# Fitting an antibody to a charged site on an ArsR-family regulator

A surface rich in glutamate, arginine and other polar residues is already well served by water. A binder must replace the hydrogen bonds it displaces, accommodate charges of both signs and cover the nonpolar patches between them. A site on an ArsR-family transcriptional regulator from Nitrobacteraceae posed this problem for an antibody Fv.

Target sequence: MFDADNQNSQLLLTNALQALANANTRKIVELLAEGPRSSHELVQVLDSSGEKIRAAMQILQTVGLVSEGKSREGTVYLFNPAGLNLARSWLDRVNFIVDGLGQ

Starting Fv: VH: EVQLVQSGAEVKKPGASVKVSCKASGYTFTSHDIHWVRQAPGQGLEWIGGIVIVVDIPKYRQKFQGRVTMTADTSTSTVYMELSSLRSEDTAVYYCARPRIGATLVDDPDNIEVWGQGTLVTVSS VL: DVQVTQSPSSLSASVGDRVTITCRSSQSLQDDDGVNHLSWYLHKPGKAPQLLIYEASTRASGVPDRFSGSGSGTDFTLTISSLQPEDFATYYCMQYYAYPFTFGQGTKVEIK

Modelled complex:
């Protein structure tokens, strides 16, 4: 009997890896890992638009890498390290297989 | 205590290059950008450029594009500004500055703007 | 590039005077969250510039409450409500809405 969570987990893993395959998305994650950022700050650094940044944030929120917060002056984005868990776990499993189960 | 300490005064000939250092201390080096501002004698303040250190993205004013390079060395917590093809109008005091972060969830006493002491660069024949 | 222009270029005043300096931008400095990306600086010869006001109206830490900033969009004002001896300096606005960041030409406040 196949686990329905296995199908859902594979979709979530695929989506996380697809989000991270984009260089600008990786730069956004790196910026947010150092602290909260507004959409305006991200537009400035990446030479982008508010529309493109909002679209990227929606994708990153969906895969659990980013969340919204409020500052005194408006909406800010925060990095969520837990959003890397599926990708990290998959990479760890592959490495474990290669290591020959602790040889 | 947050500090930016710049390298000492330089005297250069036209056509040479100068590399000014800005050593940061008292905070996590990659958490803030570093900007460079100059003031020539009798002139106002002029923004030259900056570097977003965590992602290694420099931003330059167009008039300096092609003559300026800004780099960061995370192992020494030091930013460098190199200006090439020097002219007499490049004679100025050069400042590095750490701007505050605009997006913060709480008041942070370490989220203040800090300036280096300035570096005089004199270009003369 | 976004340009900012200050007025006046210089002024003479006495201790206790109210001083008003204006800054006009070639385009709006207000972002989608309503934040105005304009700062005001004080600069004295031989010293690094000092941030007074950011986000058009927010006083930087340690700046006396006689300094206030106002305005939005393209028009901004720095007001010194009662000039003190230490306030004789050159004042600059700076936009940080878009790279490259740009300063106004400066306003020199001199003793009468």
């Amino acid at each position: 009997m196949f686990d329905a969570d296995n199908q859902n987990s594979q979709l979530l893993l695929t989506n996380a890896l697809q989000a991270l395959a984009n260089a600008n998305t990786r730069k956004i994650v790196e910026l947010l890992a150092e602290g909260p950022r507004s959409s305006h700050e991200l537009v400035q650094v990446l030479d982008s638009s508010g529309e493109k940044i909002r679209a990227a944030m929606q994708i990153l929120q969906t895969v659990g890498l980013v969340s919204e917060g409020k500052s005194r002056e408006g909406t800010v984005y925060l990095f969520n390290p837990a959003g890397l868990n599926l990708a990290r776990s998959w990479l760890d499993r592959v490495n474990f297989i290669v290591d020959g189960l602790g040889q | 205590e947050v500090q930016l300490v710049q390298s000492g005064a330089e005297v250069k000939k036209p056509g040479a290059s100068v590399k000014v250092s800005c050593k940061a201390s008292g905070y996590t080096f990659t958490s803030h950008d570093i900007h460079w501002v100059r003031q020539a004698p009798g002139q106002g303040l002029e923004w030259i450029g900056g570097i977003v250190i965590v992602v290694d993205i420099p931003k330059y004013r167009q008039k300096f594009q092609g003559r300026v390079t800004m780099t960061a060395d995370t192992s020494t917590s030091t930013v460098y500004m190199e200006l090439s093809s020097l002219r007499s109008e490049d004679t100025a005091v050069y400042y590095c500055a750490r701007p505050r972060i605009g997006a913060t969830l709480v008041d942070d006493p370490d989220n203040i703007e800090v300036w280096g002491q300035g570096t005089l660069v004199t270009v003369s024949s | 590039d976004v340009q900012v222009t200050q007025s006046p270029s210089s002024l003479s005043a006495s201790v206790g005077d109210r001083v008003t300096i204006t800054c006009r931008s070639s385009q709006s400095l207000q972002d989608d969250d309503g934040v105005n990306h304009l700062s005001w600086y004080l600069h004295k010869p031989g010293k690094a510039p000092q941030l007074l006001i950011y986000e058009a109206s927010t006083r930087a830490s340690g700046v006396p409450d006689r300094f206030s900033g106002s305005g939005s969009g393209t028009d901004f004002t720095l007001t010194i409500s009662s000039l003190q001896p230490e306030d004789f300096a050159t004042y600059y606005c700076m936009q940080y809405y878009a790279y490259p960041f740009t300063f106004g030409q400066g306003t020199k406040v001199e003793i009468k």

All structures and binding outcomes were computed, not measured. Each variant was compared with the best design so far, called the reference, which was initially the starting Fv. Numbering runs sequentially along each chain and follows no antibody scheme.

## Round 1: light-chain Thr58Lys/Tyr97Asn

Light-chain Thr58, in CDR-L2, had no steady target contact. Light-chain Tyr97, in CDR-L3, lay against target His40 and made backbone hydrogen bonds to His40 and Gln44. The predicted effect of the pair was reduced binding. No reliable pose emerged, and although lost aromatic packing was a plausible cause, the edits could not be separated.

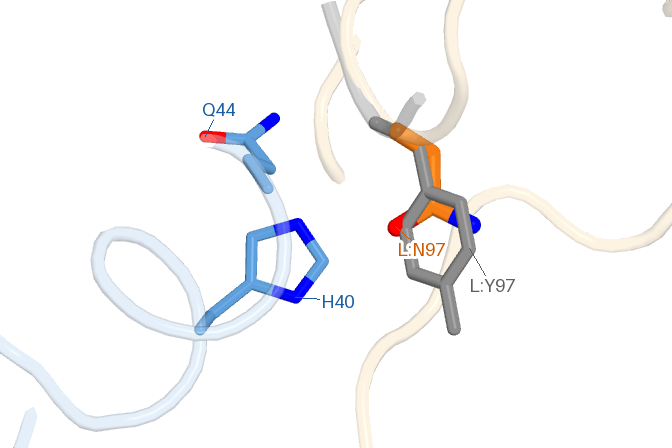
Light-chain Tyr97Asn is overlaid on the reference pose, with the old side chain gray, the new one orange and target His40 and Gln44 blue. The close-ups each come from a single predicted structure, whose polar contacts are dashed; the text follows the consensus of the predictions, so the two can differ.

## Round 2: heavy-chain Ser31Thr

Heavy-chain Ser31, in CDR-H1, only grazed target Glu34 and Arg37. With threonine, the computed outcome was a decline in binding. The variant could not be placed with confidence, leaving the cost of the added methyl group unexplained.

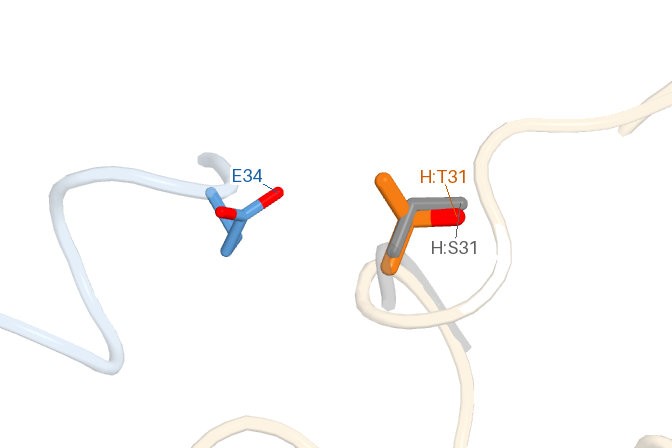
Heavy-chain Ser31Thr is shown beside target Glu34.

## Round 3: heavy-chain Val55Glu

Heavy-chain Val55, in CDR-H2, rested on Lys27 and Leu31 of a target helix. With glutamate there, affinity was expected to decrease. The pose was uncertain, but burying a carboxylate against leucine probably cost more than any attraction to the lysine returned.

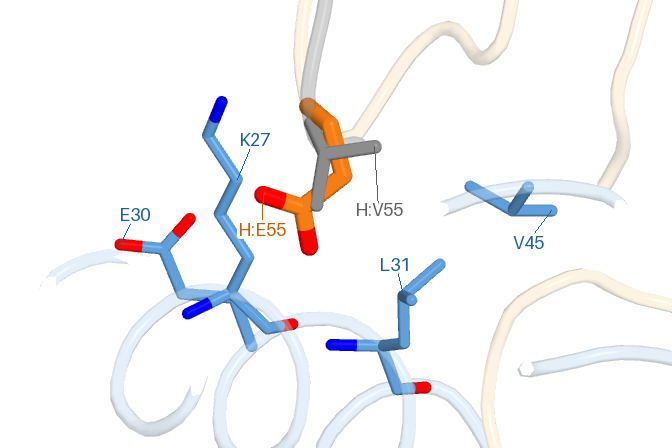
Heavy-chain Val55Glu is overlaid on the reference pose near target Lys27, Glu30, Leu31 and Val45.

## Round 4: heavy-chain Ser31Thr/Ala103Ser

Heavy-chain Ala103, in CDR-H3, packed against target Arg37 and Val76, while heavy-chain Ser31 brushed target Glu34 and Arg37. The modelled effect of editing both was a reduction in binding, with no dependable pose. Because Ser31Thr had been unfavorable alone, the pair revealed little about Ala103Ser.

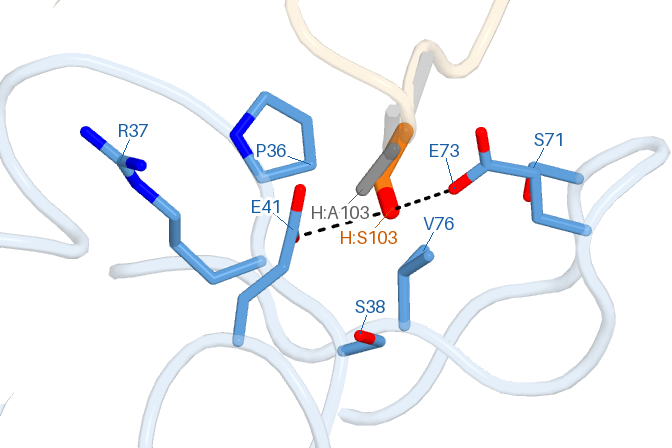
Heavy-chain Ala103Ser is shown among target Arg37, Glu41, Ser71 and Val76.

## Round 5: light-chain Tyr97Asp

Aspartate replaced light-chain Tyr97, which covered target His40 and bonded through its backbone to His40 and Gln44. Predicted binding declined, and the complex could not be modelled confidently. Aspartate retains the same backbone groups, so the likely cause was the missing ring, the new charge or both.

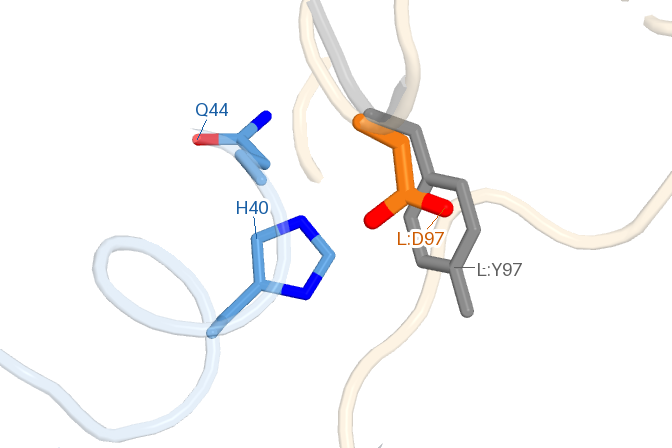
Light-chain Tyr97Asp is overlaid on the reference pose beside target His40 and Gln44.

## Round 6: light-chain Val35His

Light-chain Val35, in CDR-L1, touched Glu73 in a target loop. With histidine, affinity was expected to stay about the same. The new side chain kept that contact and hydrogen-bonded to the Glu73 backbone, perhaps merely replacing a bond to water. The edit was not retained.

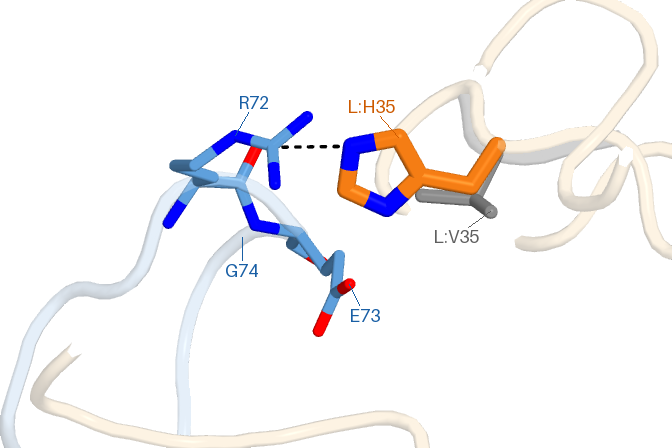
Light-chain Val35His is shown with target Arg72, Glu73 and Gly74.

## Round 7: heavy-chain Gly102Leu

Heavy-chain Gly102, in CDR-H3, made a backbone hydrogen bond to target Glu41. The predicted effect of leucine on binding was an improvement. Packing against Glu41 replaced the hydrogen bond, suggesting that added buried surface, and possibly a less flexible loop, outweighed the loss. This variant became the reference.

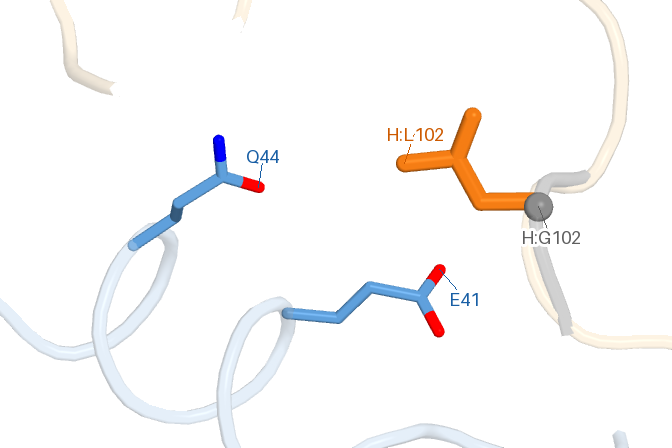
Heavy-chain Gly102Leu is shown with target Glu41 and Gln44.

## Round 8: heavy-chain Ile101Trp

Tryptophan replaced heavy-chain Ile101, a CDR-H3 residue without a steady target partner. Computed binding was essentially unchanged. The indole reached target Glu34 and Gly35, while a salt bridge between light-chain Asp32 and target Arg54 disappeared. Gain and loss may have cancelled, and the reference kept isoleucine.

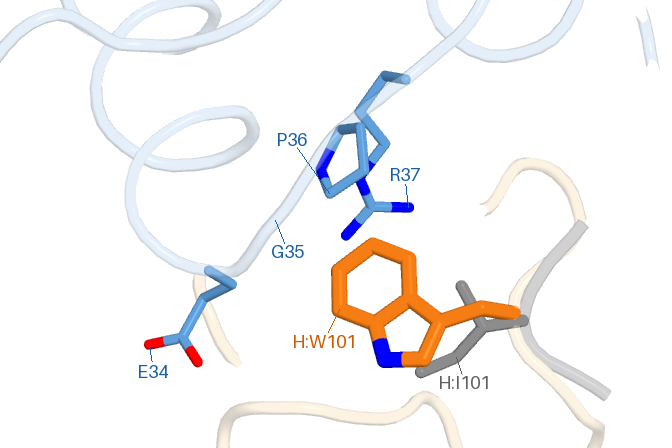
Heavy-chain Ile101Trp is shown with target Glu34, Gly35, Pro36 and Arg37.

## Round 9: heavy-chain Leu102Lys/light-chain Tyr99Gln

Heavy-chain Leu102 lay against target Glu41, and light-chain Tyr99, in CDR-L3, against target Gln44. With both replaced, affinity was expected to decrease sharply. No trustworthy pose resulted. Exchanging packing side chains for flexible polar ones may have loosened the interface, but neither edit could be blamed individually.

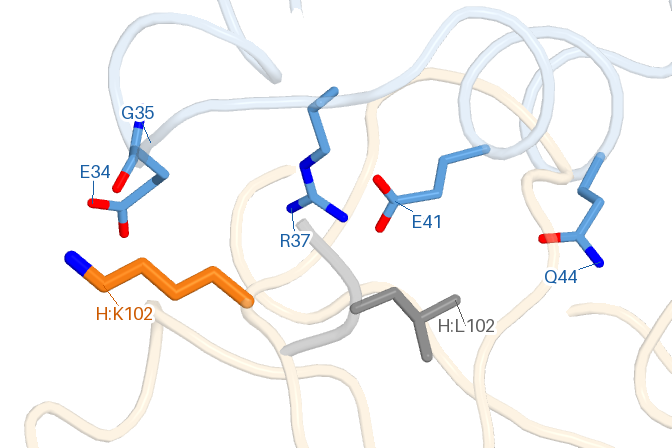
Heavy-chain Leu102Lys is overlaid on the reference pose near target Glu34, Arg37, Glu41 and Gln44.

## Round 10: heavy-chain Thr104Ser/light-chain Asp33Tyr

Heavy-chain Thr104, in CDR-H3, skimmed target Ser71, Arg72 and Glu73, and light-chain Asp33, in CDR-L1, rested on target Gly74. The modelled effect of the pair was reduced binding. The serine still brushed Ser71 and Glu73, while the tyrosine packed against target Thr75. These small shifts did not clearly explain the result.

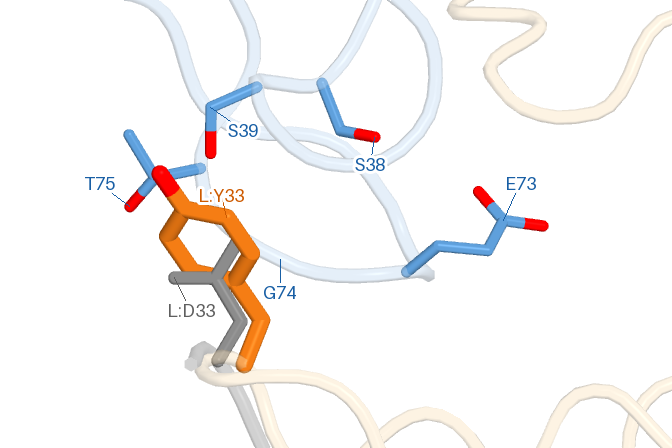
Light-chain Asp33Tyr is shown with target Ser38, Gly74 and Thr75.

## Round 11: light-chain His37Asp

Aspartate replaced light-chain His37, which sat in CDR-L1 against target His40. The predicted outcome was a steep decline in binding. The geometry was unresolved, but a short carboxylate probably could not reproduce the ring contact, and it added charge to an already acidic loop.

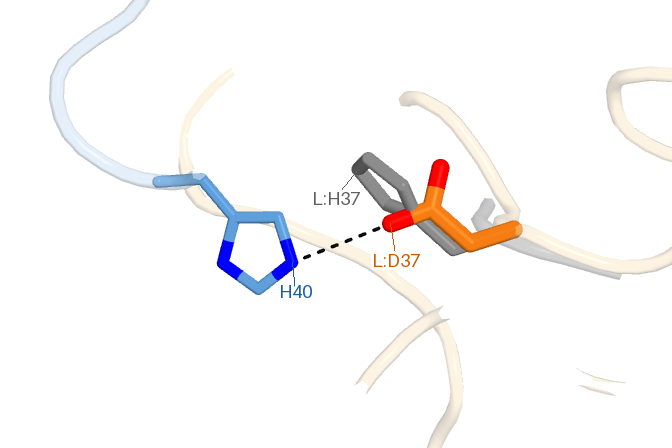
Light-chain His37Asp is shown beside target His40.

## Round 12: heavy-chain Asp107Gly

Heavy-chain Asp107, in CDR-H3, formed a salt bridge with target Arg72. With glycine, affinity was expected to fall greatly. No convincing pose was found. Removing the charge pair was the simplest explanation, although glycine may also have made the loop more mobile.

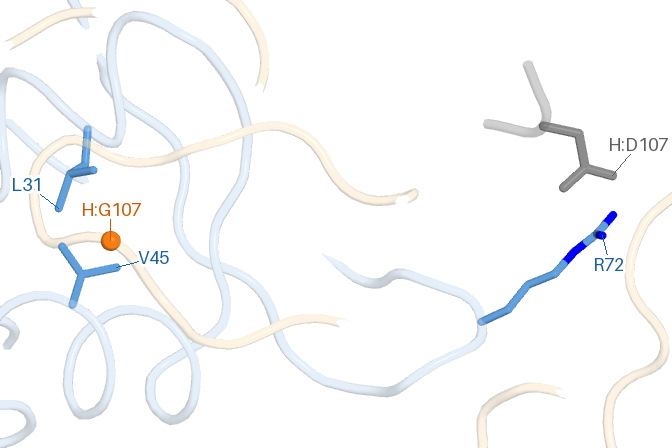
Heavy-chain Asp107Gly is overlaid on the reference pose with target Leu31, Val45 and Arg72.

## Round 13: heavy-chain Thr104Ser/light-chain Tyr97Ile

Heavy-chain Thr104 lightly touched target Ser71, Arg72 and Glu73, while light-chain Tyr97 engaged target His40 and Gln44. The computed effect of replacing both was a large reduction in binding, without a reliable pose. Neither edit was tested alone, but the result fitted a preference for an aromatic ring against His40.

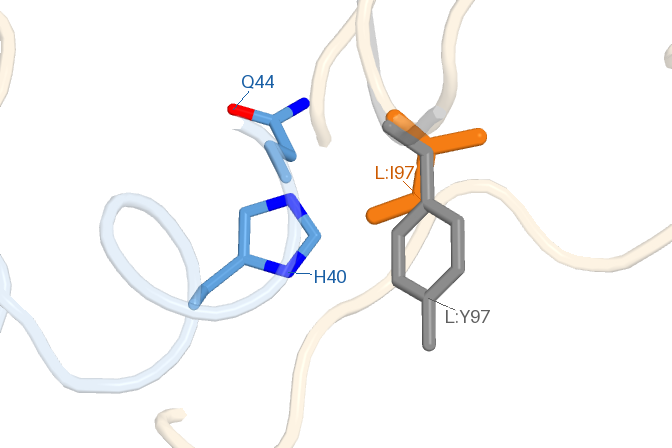
Light-chain Tyr97Ile is shown with target His40 and Gln44.

## Round 14: heavy-chain Ala103Met

Methionine replaced heavy-chain Ala103, which contacted target Arg37 and Val76. Predicted binding hardly changed. The longer side chain also reached target Ser38 and Glu73, and light-chain Asp33 gained a hydrogen bond to the backbone of target Thr75. However, light-chain Asp32 lost its bridge to target Arg54, and light-chain Glu55 its packing on target Glu73. The changes apparently balanced, and methionine was not kept.

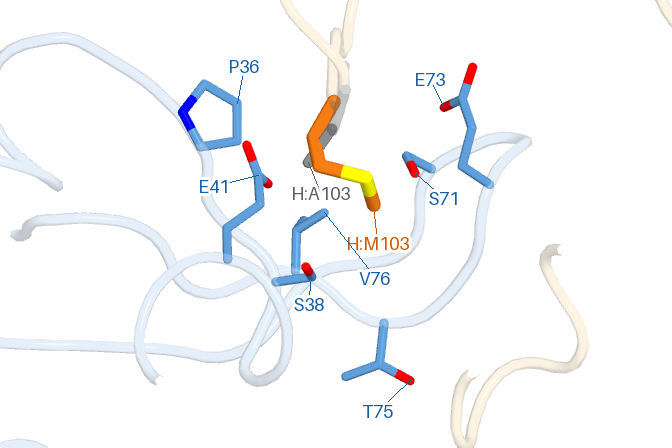
Heavy-chain Ala103Met is shown among target Ser38, Glu41, Glu73 and Val76.

## Round 15: heavy-chain Ala103Ser

The same heavy-chain alanine, against target Arg37 and Val76, was changed to serine. Affinity was expected to increase. Serine hydrogen-bonded to target Glu41, which seemingly outweighed losing the hydrogen bond from heavy-chain Thr30 to target Glu34 and the bridge from light-chain Asp32 to target Arg54. This variant became the reference. In round 4, Ser31Thr may have masked the benefit, though that variant also lacked heavy-chain Leu102.

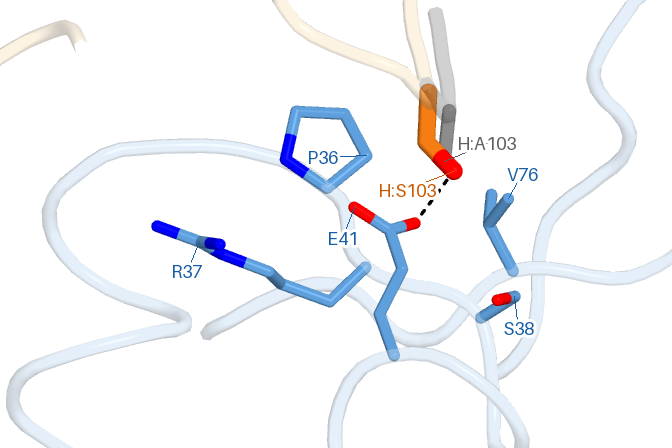
Heavy-chain Ala103Ser is shown with target Arg37, Ser38, Glu41 and Val76.

## Round 16: heavy-chain Leu102Asp

Heavy-chain Leu102 packed against target Glu41. The modelled effect of aspartate there was a large reduction in binding. The pose was uncertain, but the edit probably both removed nonpolar contact and brought like charges together.

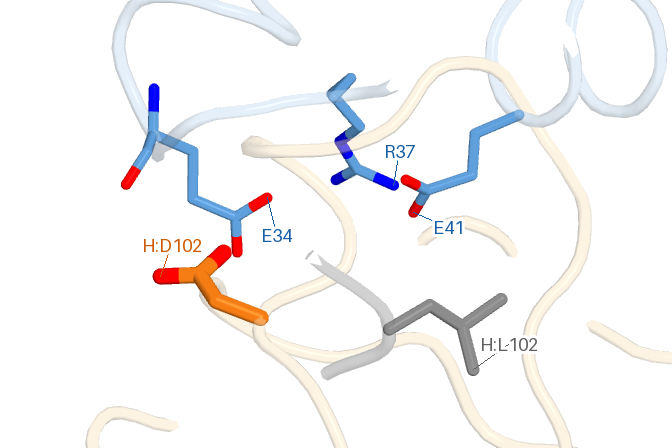
Heavy-chain Leu102Asp is overlaid on the reference pose near target Glu34, Arg37 and Glu41.

## Round 17: heavy-chain Thr28Lys/Ser103Asn

Heavy-chain Thr28, in CDR-H1, made no lasting target contact, and heavy-chain Ser103 bonded to target Glu41. With both edited, computed binding improved. The lysine formed a salt bridge with target Glu34, to which heavy-chain Thr30 regained its hydrogen bond. The asparagine hydrogen-bonded to target Glu41 and Ser71 and packed against Val76. Either edit or both could have supplied the gain, and the pair entered the reference.

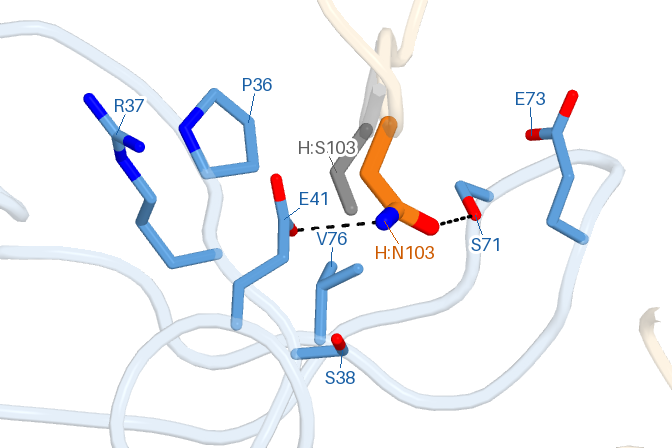
Heavy-chain Ser103Asn is shown among target Glu41, Ser71 and Val76.

## Round 18: light-chain Asp31Glu

Light-chain Asp31, in CDR-L1, leaned on target His40. With glutamate, affinity was expected to stay roughly level. The longer side chain kept that contact and hydrogen-bonded to target Ser38. Backbone bonding to target Gln44 shifted from light-chain Tyr96 and Tyr97 to light-chain Tyr99, suggesting rearrangement without net gain. The reference stood.

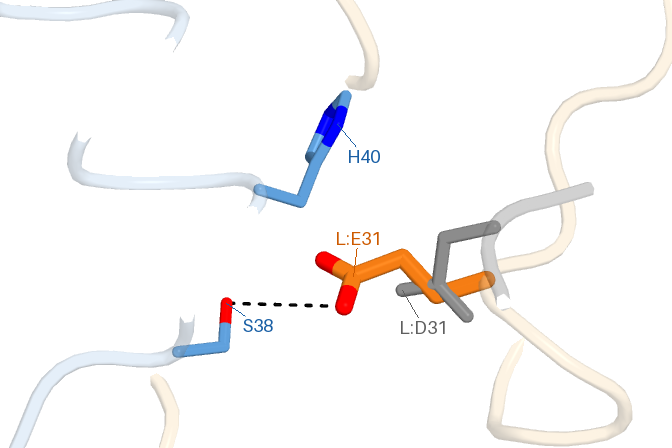
Light-chain Asp31Glu is shown with target Ser38 and His40.

## Heavy-chain Thr28Lys/Gly102Leu/Ala103Asn

The best design overall was that of round 17, which retained the starting light chain. It was predicted to bind far better than the starting Fv, with moderate confidence in the modelled interface.

Final Fv: VH: EVQLVQSGAEVKKPGASVKVSCKASGYKFTSHDIHWVRQAPGQGLEWIGGIVIVVDIPKYRQKFQGRVTMTADTSTSTVYMELSSLRSEDTAVYYCARPRILNTLVDDPDNIEVWGQGTLVTVSS VL: DVQVTQSPSSLSASVGDRVTITCRSSQSLQDDDGVNHLSWYLHKPGKAPQLLIYEASTRASGVPDRFSGSGSGTDFTLTISSLQPEDFATYYCMQYYAYPFTFGQGTKVEIK

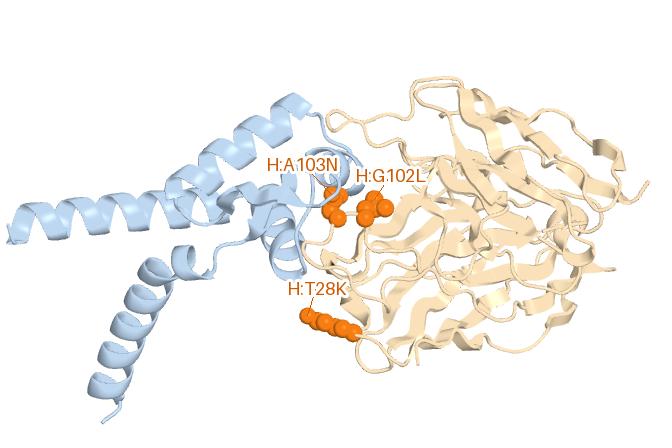
The whole final complex shows the target in pale blue, the binder in pale orange and the side chains that differ from the start as orange spheres.

## What the target asked of a binder

The predictions favored a CDR-H3 fitted around target Glu41, with a nonpolar leucine at heavy-chain 102 and a compact, neutral hydrogen-bonding residue, serine or asparagine, at heavy-chain 103. They also favored keeping heavy-chain Asp107 opposite target Arg72 and nonpolar heavy-chain Val55 against target Lys27 and Leu31. Heavy-chain Lys28 complemented target Glu34, although its contribution was never isolated. On the light chain, the preference was for the rings of His37 and Tyr97 against target His40.

The predictions argued against acidic residues at heavy-chain 55 and 102 and light-chain 37 and 97, against threonine at heavy-chain 31, and against glycine at heavy-chain 107. Extra contact alone was not enough: tryptophan at heavy-chain 101, methionine at heavy-chain 103, glutamate at light-chain 31 and histidine at light-chain 35 each made new interactions yet left predicted binding about where it had been.